Client: The target is citrate lyase acyl carrier protein from Synergistales: MRTVQAGTLESMDCLVTVSDCPGEVKVSISGSGACRFRSSMEAAVRETLERLGVRDVSVDLQDNGAIDLIIRARVEAALRKRMEGGEAP

The starting minibinder is: GPEELAEVRRRFRAFRRELRRIAGDRSATPGAVRLAREAAAAFDRIFDRIERVLARLSPEERDRFLAERWAQGDSPEELEILIRLVRERLRRLQ

Co-folded model of the target and the binder:
């Protein structure tokens, strides 16, 4: 299994981890914004996946107060690393 | 290297100036103003984080940090993604 990451757990940022998930798109959300903003955060993740045409992944979003555009940027960054073979040796 | 950081700084400052202009524009929609303010704060936080780390490093450590840490989350490419997303969202709000 291969994983890639983008972002940080610093204040007002988030850490996105993407791994392979054959047969489905799985989204897990945790952190300080999760209880209040889960549906909008999940939408940000899923809309980014759709725009880039990415399927068969598990996306884990650990939030520490990120705004919507930071979430989308970190998700896209992680997905682009995966496309470019950004797996660790 | 140092040339890439200088270019990132120039683009960053230009974009921040653009965002501040929008945030002060009385004809901009409330959504565009709010987004411009939020985006400017996010860019400030990212850049401040980078500058704090660089202040603690020797010149040799700085070169390594930029090569390694930019791959981890604050690379010029990743900051360009954020700039593009902010611009696209602002276009739709106006």
């Amino acid at each position: 299994m291969r994983t890639v990451q983008a972002g940080t757990l610093e204040s007002m940022d988030c850490l996105v981890t993407v791994s392979d998930c054959p047969g489905e798109v799985k989204v897990s959300i945790s952190g300080s914004g999760a209880c209040r903003f889960r549906s909008s955060m999940e939408a940000a993740v899923r809309e980014t996946l759709e725009r880039l045409g990415v399927r068969d992944v598990s996306v884990d979003l650990q939030d520490n107060g990120a705004i919507d555009l930071i979430i989308r940027a970190r998700v896209e960054a992680a997905l682009r690393k995966r496309m470019e073979g950004g797996e660790a040796p | 290297g140092p040339e890439e950081l200088a270019e990132v700084r120039r683009r960053f400052r230009a974009f921040r100036r653009e965002l501040r202009r929008i945030a002060g524009d009385r004809s901009a929609t409330p959504g565009a103003v709010r987004l411009a303010r939020e985006a400017a704060a996010a860019f400030d936080r990212i850049f401040d984080r980078i500058e704090r780390v660089l202040a603690r490093l020797s010149p040799e450590e700085r070169d390594r940090f930029l090569a390694e840490r930019w791959a981890q989350g604050d690379s010029p490419e990743e900051l360009e993604i954020l700039i593009r997303l902010v611009r696209e969202r602002l276009r739709r709000l106006q």

Consultant: Every structure and every effect of an edit described here comes from computer prediction, not measurement.

Client: In the binder's second helix, Glu38 grazes target Ile67, and Ile46 grazes target Ile70 and Arg74. Is E38W+I46D a gain-of-affinity change?

Consultant: No, predicted affinity falls sharply. Trp38 lies against target Met12, Ile67 and Ile70, but Asp46 sits near the like-charged target Glu10, and binder Ala42, Arg45 and Arg49 lose packing. Either repulsion or crowding could be responsible. The starting design remains the baseline.

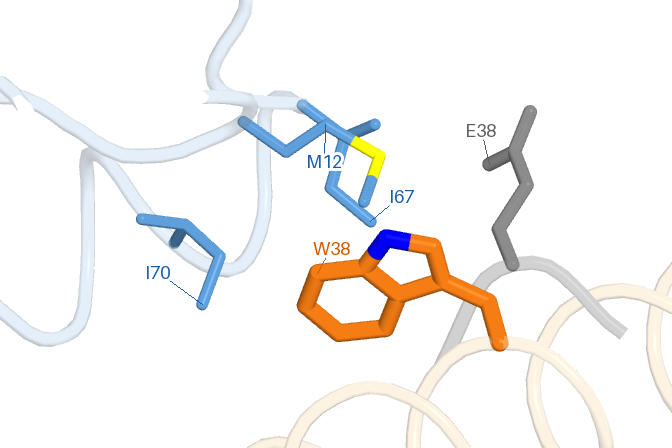
E38W beside target Met12, Ile67 and Ile70, with the old side chain gray, the new one orange and target residues blue. In every panel, a dashed line is a polar contact in that particular model; a bond that most other predictions lack is treated as absent in the text.

Client: Val86, in the binder's fourth helix, rests on target Leu69. Is V86W bad news for binding?

Consultant: Yes, modelled binding suffers, so Val86 stays. Trp86 still meets Leu69, but its large ring finds no new partner and may simply be too bulky here.

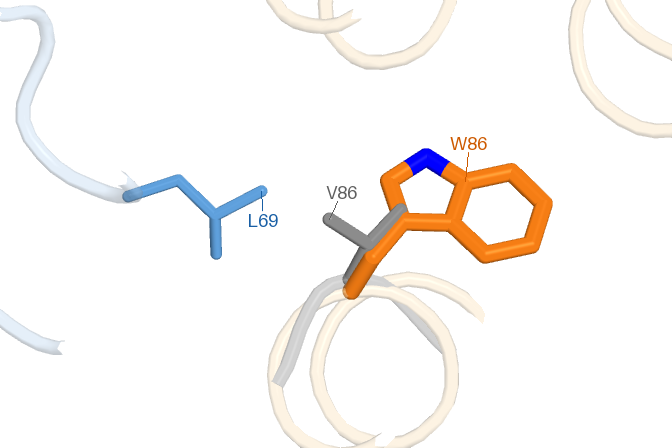
V86W beside target Leu69.

Client: Binder Glu78, in the same helix, forms salt bridges with target Arg74 and Lys81 and touches Ala77. Characterise the outcome of E78R.

Consultant: Predicted binding is severely impaired, and the binder no longer has a reliable placement. Reversing the charge probably turns attraction to those basic residues into repulsion. Glu78 stays.

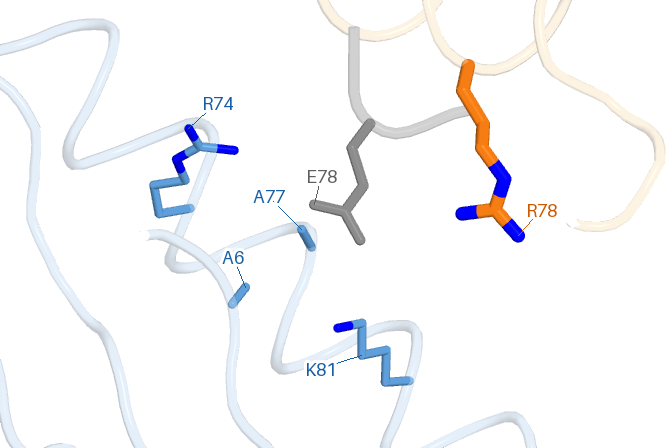
E78R, overlaid on the earlier pose, with target Ala6, Arg74, Ala77 and Lys81.

Client: Back to binder Val86, against target Leu69. Does V86G make a better or a worse binder?

Consultant: A better one, by prediction, and it becomes the baseline. Gly86 hardly reaches Leu69, but the second helix gains packing: binder Glu38 on target Ile67, Ala41 on Met12 and Phe43 on Leu69. Removing the side chain may let the binder settle more closely around Leu69.

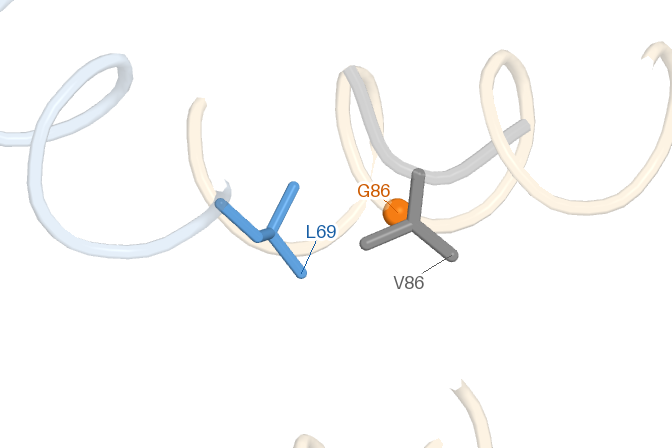
V86G beside target Leu69.

Client: Binder Ala39 brushes target Ile67 and Leu69, while binder Ile81 sits on target Ala73, Glu76 and Ala77. How would binding shift with A39M+I81K?

Consultant: It would likely weaken greatly, as no dependable complex is predicted. Lysine brings a charge onto a largely nonpolar patch, and methionine may crowd the neighbouring surface, but their effects can't be separated. Neither is kept.

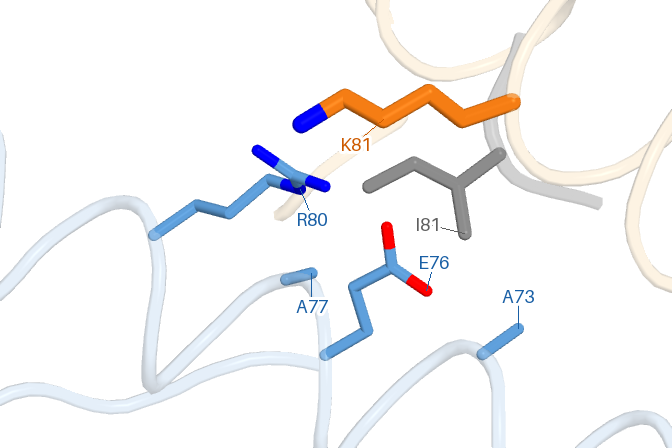
I81K, overlaid on the earlier pose, with target Ala73, Glu76, Ala77 and Arg80.

Client: Ala42, in the binder's second helix, nestles against target Met12 and Ile70. Does A42E raise affinity?

Consultant: No, it reduces predicted affinity and is dropped. Glu42 keeps both partners, but binder Glu38, Ala41 and Phe43 lose packing, despite an added salt bridge from binder Asp74 to target Arg74. A longer, charged side chain probably fits this hydrophobic spot poorly.

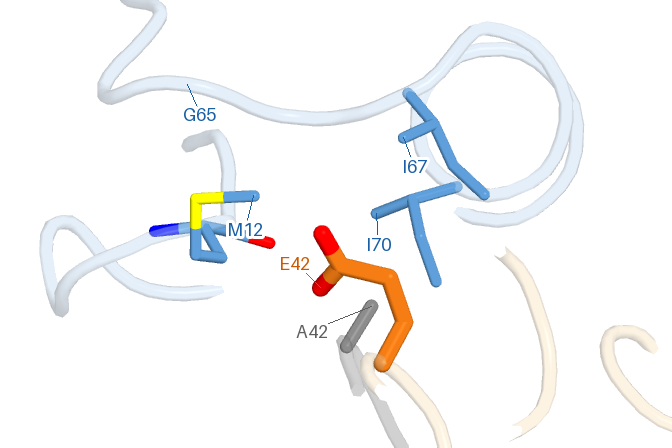
A42E among target Met12, Gly65, Ile67 and Ile70.

Client: Binder Arg34 and Leu35, earlier in that helix, have no consistent target contact in the baseline. Does R34Q+L35Y hurt binding?

Consultant: No, the prediction is about level. Tyr35 reaches target Leu69, while Gln34 stays clear of the target. The added contact brings no evident net benefit in this pairing, so the baseline stands.

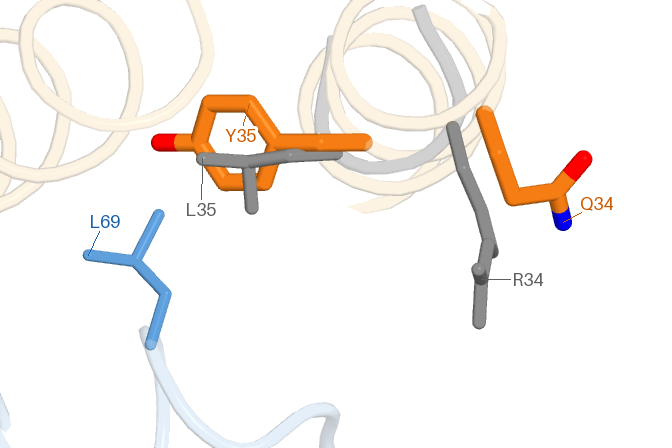
R34Q+L35Y with target Leu69.

Client: In the binder's fourth helix, Glu77 lies near the like-charged target Glu84. Binder Arg84 forms a salt bridge with target Glu76 but also sits near target Arg51 and Arg80. What is the outcome of E77R+R84H?

Consultant: Modelled binding is heavily impaired, with no trustworthy docking, and both edits are discarded. Relieving like-charge pairs sounds helpful, but histidine may forfeit the bridge to Glu76, and Arg77 would be near target Lys81. Either could contribute.

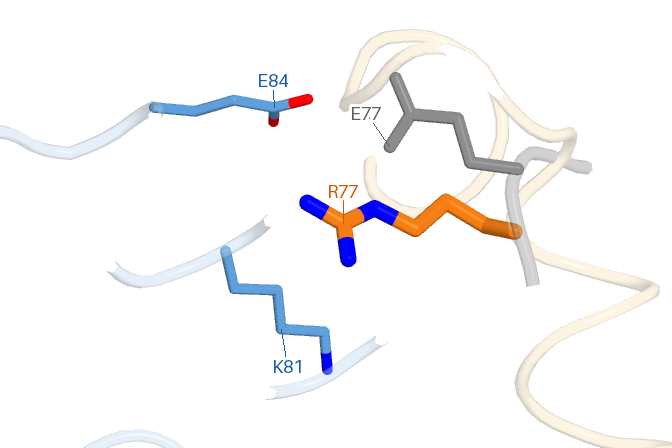
E77R, overlaid on the earlier pose, with target Lys81 and Glu84.

Client: Binder Arg45 leans on target Met12, and binder Leu85 on target Arg72 and Ala73. Is the binder better or worse with R45W+L85H?

Consultant: Worse, in the prediction, so the baseline holds. Trp45 covers target Ser11 and Met12, and His85 keeps leucine's partners while hydrogen bonding to target Glu76. Binder Arg49 loses its packing on target Thr8, but these mostly added contacts don't readily explain the decline.

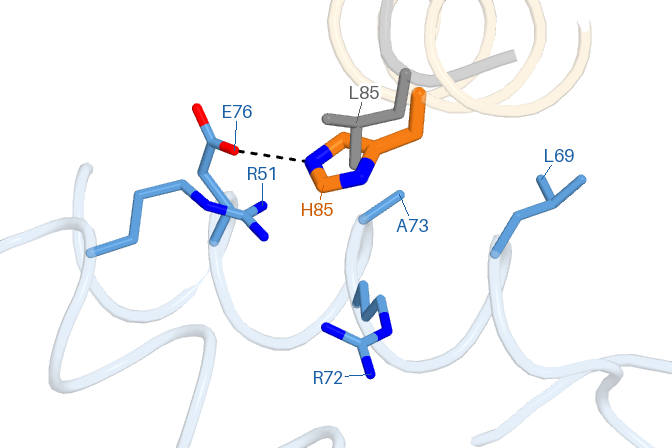
L85H among target Arg51, Leu69, Arg72, Ala73 and Glu76.

Client: Binder Arg49 lies along target Thr8 and Glu10, forming a salt bridge with Glu10, though close to target Arg74. Binder Gly86 skims target Leu69. How would binding move with R49K+G86S?

Consultant: It would probably weaken a great deal, and neither edit is retained. Lys49 touches Glu10 without the salt bridge, Ser86 only skims Leu69, and binder Phe43 comes off target Leu69 and Ile70. Lysine's shorter reach could matter, as could restoring a side chain at position 86.

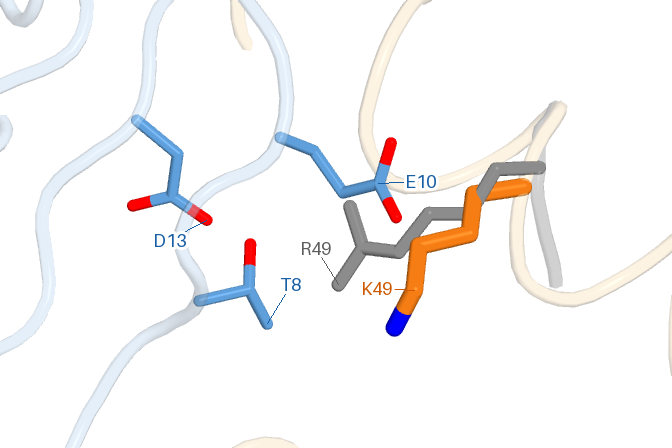
R49K near target Thr8, Glu10 and Asp13.

Client: Binder Ile46 only lightly touches target Asp13, Ile70 and Arg74. Is I46V a gain-of-affinity substitution?

Consultant: No, computed affinity drops, so Ile46 stays. Valine no longer reaches Ile70, and binder Glu78 loses its salt bridge to target Arg74. Isoleucine's extra carbon may fill space that helps keep the neighbouring contacts aligned.

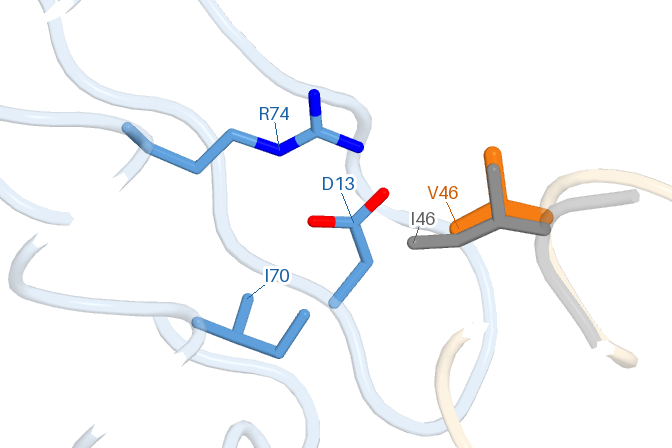
I46V with target Asp13, Ile70 and Arg74.

Client: Binder Ile81 again, seated on target Ala73, Glu76 and Ala77. Is I81S bad news?

Consultant: Yes, predicted binding suffers badly, with no credible bound arrangement, and the edit is rejected. This time the change stands alone, suggesting that Ile81 is a hydrophobic anchor. A small polar serine would leave the target's alanines poorly covered.

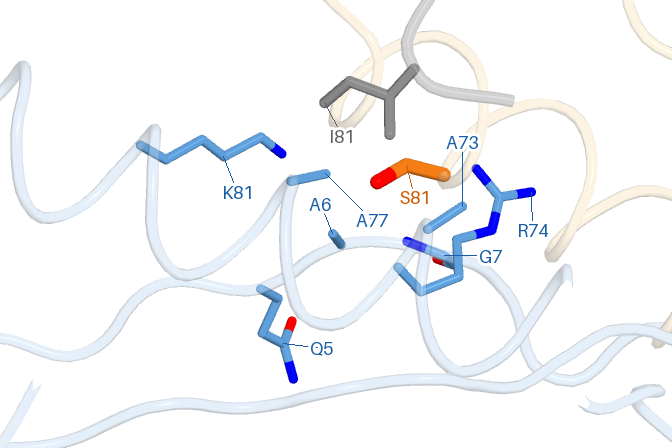
I81S, overlaid on the earlier pose, with target Gln5, Ala6, Gly7, Ala73, Arg74, Ala77 and Lys81.

Client: Binder Ile46 has those light contacts with target Asp13, Ile70 and Arg74, and binder Arg49 holds target Thr8 and Glu10. Characterise binding with I46E+R49K.

Consultant: Strongly impaired in the model, leaving the baseline unchanged. Neither new residue keeps a stable target contact, and binder Ala42 and Phe43 lose packing. Glu46 may be unwelcome near the acidic target Glu10 and Asp13. Both variants with Lys49 fare poorly, but neither isolates it.

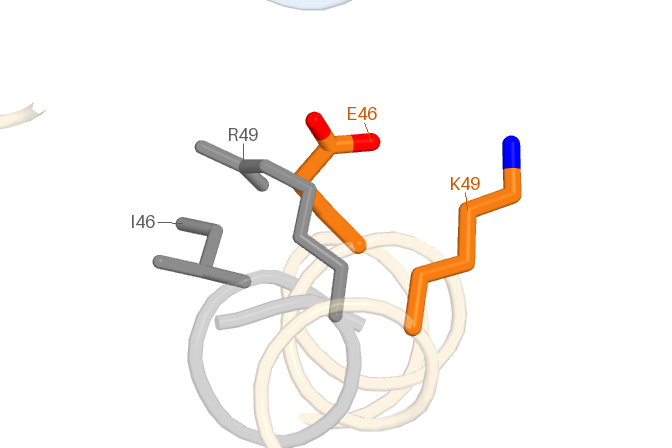
I46E+R49K, with the old binder overlaid on the new pose and no target residue near enough to draw.

Client: Binder Leu35 has no lasting target contact, and Gly73, in the binder's third helix, makes a backbone hydrogen bond to target Arg74. Does L35Y+G73S give a better or a worse binder?

Consultant: A better one, as predicted, and this is the new baseline. Tyr35 meets target Leu69, and Ser73 preserves the backbone bond. Binder Ile46 gains packing on target Met12 and Asp13, and binder Ala42 trades target Ile70 for Ile67, while binder Ala41 and Arg49 shed some packing. Serine may steady the local backbone, but it never appears alone, and L35Y was neutral alongside R34Q, so the credit belongs to the pair.

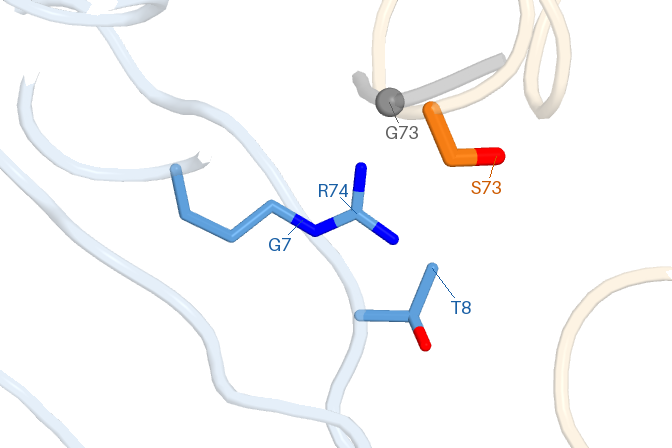
G73S beside target Gly7, Thr8 and Arg74.

Client: Binder Glu38 and Ala42 now both rest on target Ile67. How would binding shift with E38M+A42Q?

Consultant: It would likely weaken sharply, so both are left out. Met38 scarcely touches Ile67. Gln42 contacts target Met12, Ile67 and Ile70 and hydrogen bonds to the backbone of target Gly65, but binder Phe43, Arg45 and Ile46 lose contacts. As with A42E, a longer side chain may wedge the surfaces apart, though Met38 could share the blame.

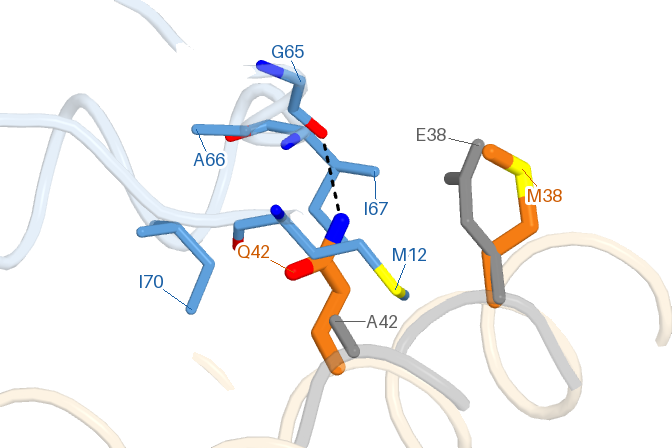
E38M+A42Q with target Met12, Gly65, Ala66, Ile67 and Ile70.

Client: Binder Arg45 lies over target Ser11 and Met12 and hydrogen bonds to Ser11. Does R45A improve affinity?

Consultant: No, predicted affinity is essentially unchanged, and Arg45 stays. Ala45 still touches Met12. Binder Arg49 gains a salt bridge to target Asp13 and binder Ala42 regains target Ile70, perhaps offsetting the lost hydrogen bond and the packing lost by binder Phe43 and Ile46.

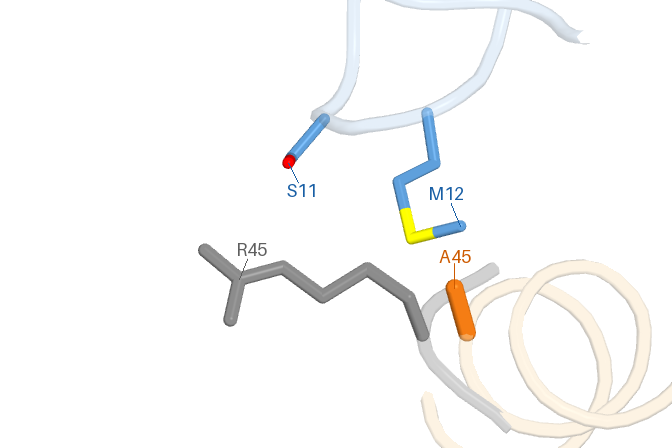
R45A beside target Ser11 and Met12.

Client: Which design is best overall?

Consultant: The one carrying L35Y+G73S+V86G, which has a confidently modelled interface and is predicted to bind far better than the start: GPEELAEVRRRFRAFRRELRRIAGDRSATPGAVRYAREAAAAFDRIFDRIERVLARLSPEERDRFLAERWAQSDSPEELEILIRLGRERLRRLQ

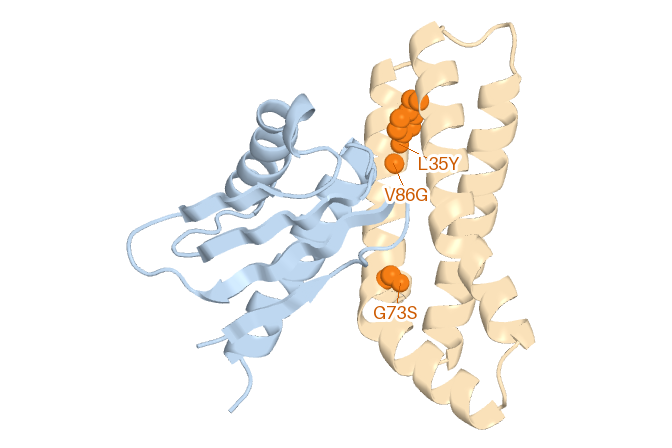
The final complex, with the target pale blue, the binder pale orange and the side chains that differ from the start as orange spheres.

Client: What does this target want from a binder?

Consultant: The predictions favor nonpolar cover for its hydrophobic surface, with matched charges around it. On the binder's fourth helix, that means a substantial hydrophobic residue like Ile81 over target Ala73 and Ala77, flanked by Leu82 and Leu85, and an acidic Glu78 facing target Arg74. The best design also pairs binder Arg84 with target Glu76 and binder Arg89 with target Asp68, though neither is tested alone.

On the second helix, they favor a small Ala42, with Phe43 and Ile46 covering target Leu69, Ile70 and Met12, and Arg49 reaching target Glu10. Binder position 45 tolerates alanine. Glycine does best among the residues tried at binder position 86, and Tyr35 with Ser73 helps as a pair.

They disfavor a positive charge at binder position 78, polar residues at 81, bulk at 42 or 86, and a shorter or, less certainly, acidic residue at 46. An edit that adds contacts of its own can still lower predicted binding, often as neighbouring residues lose theirs.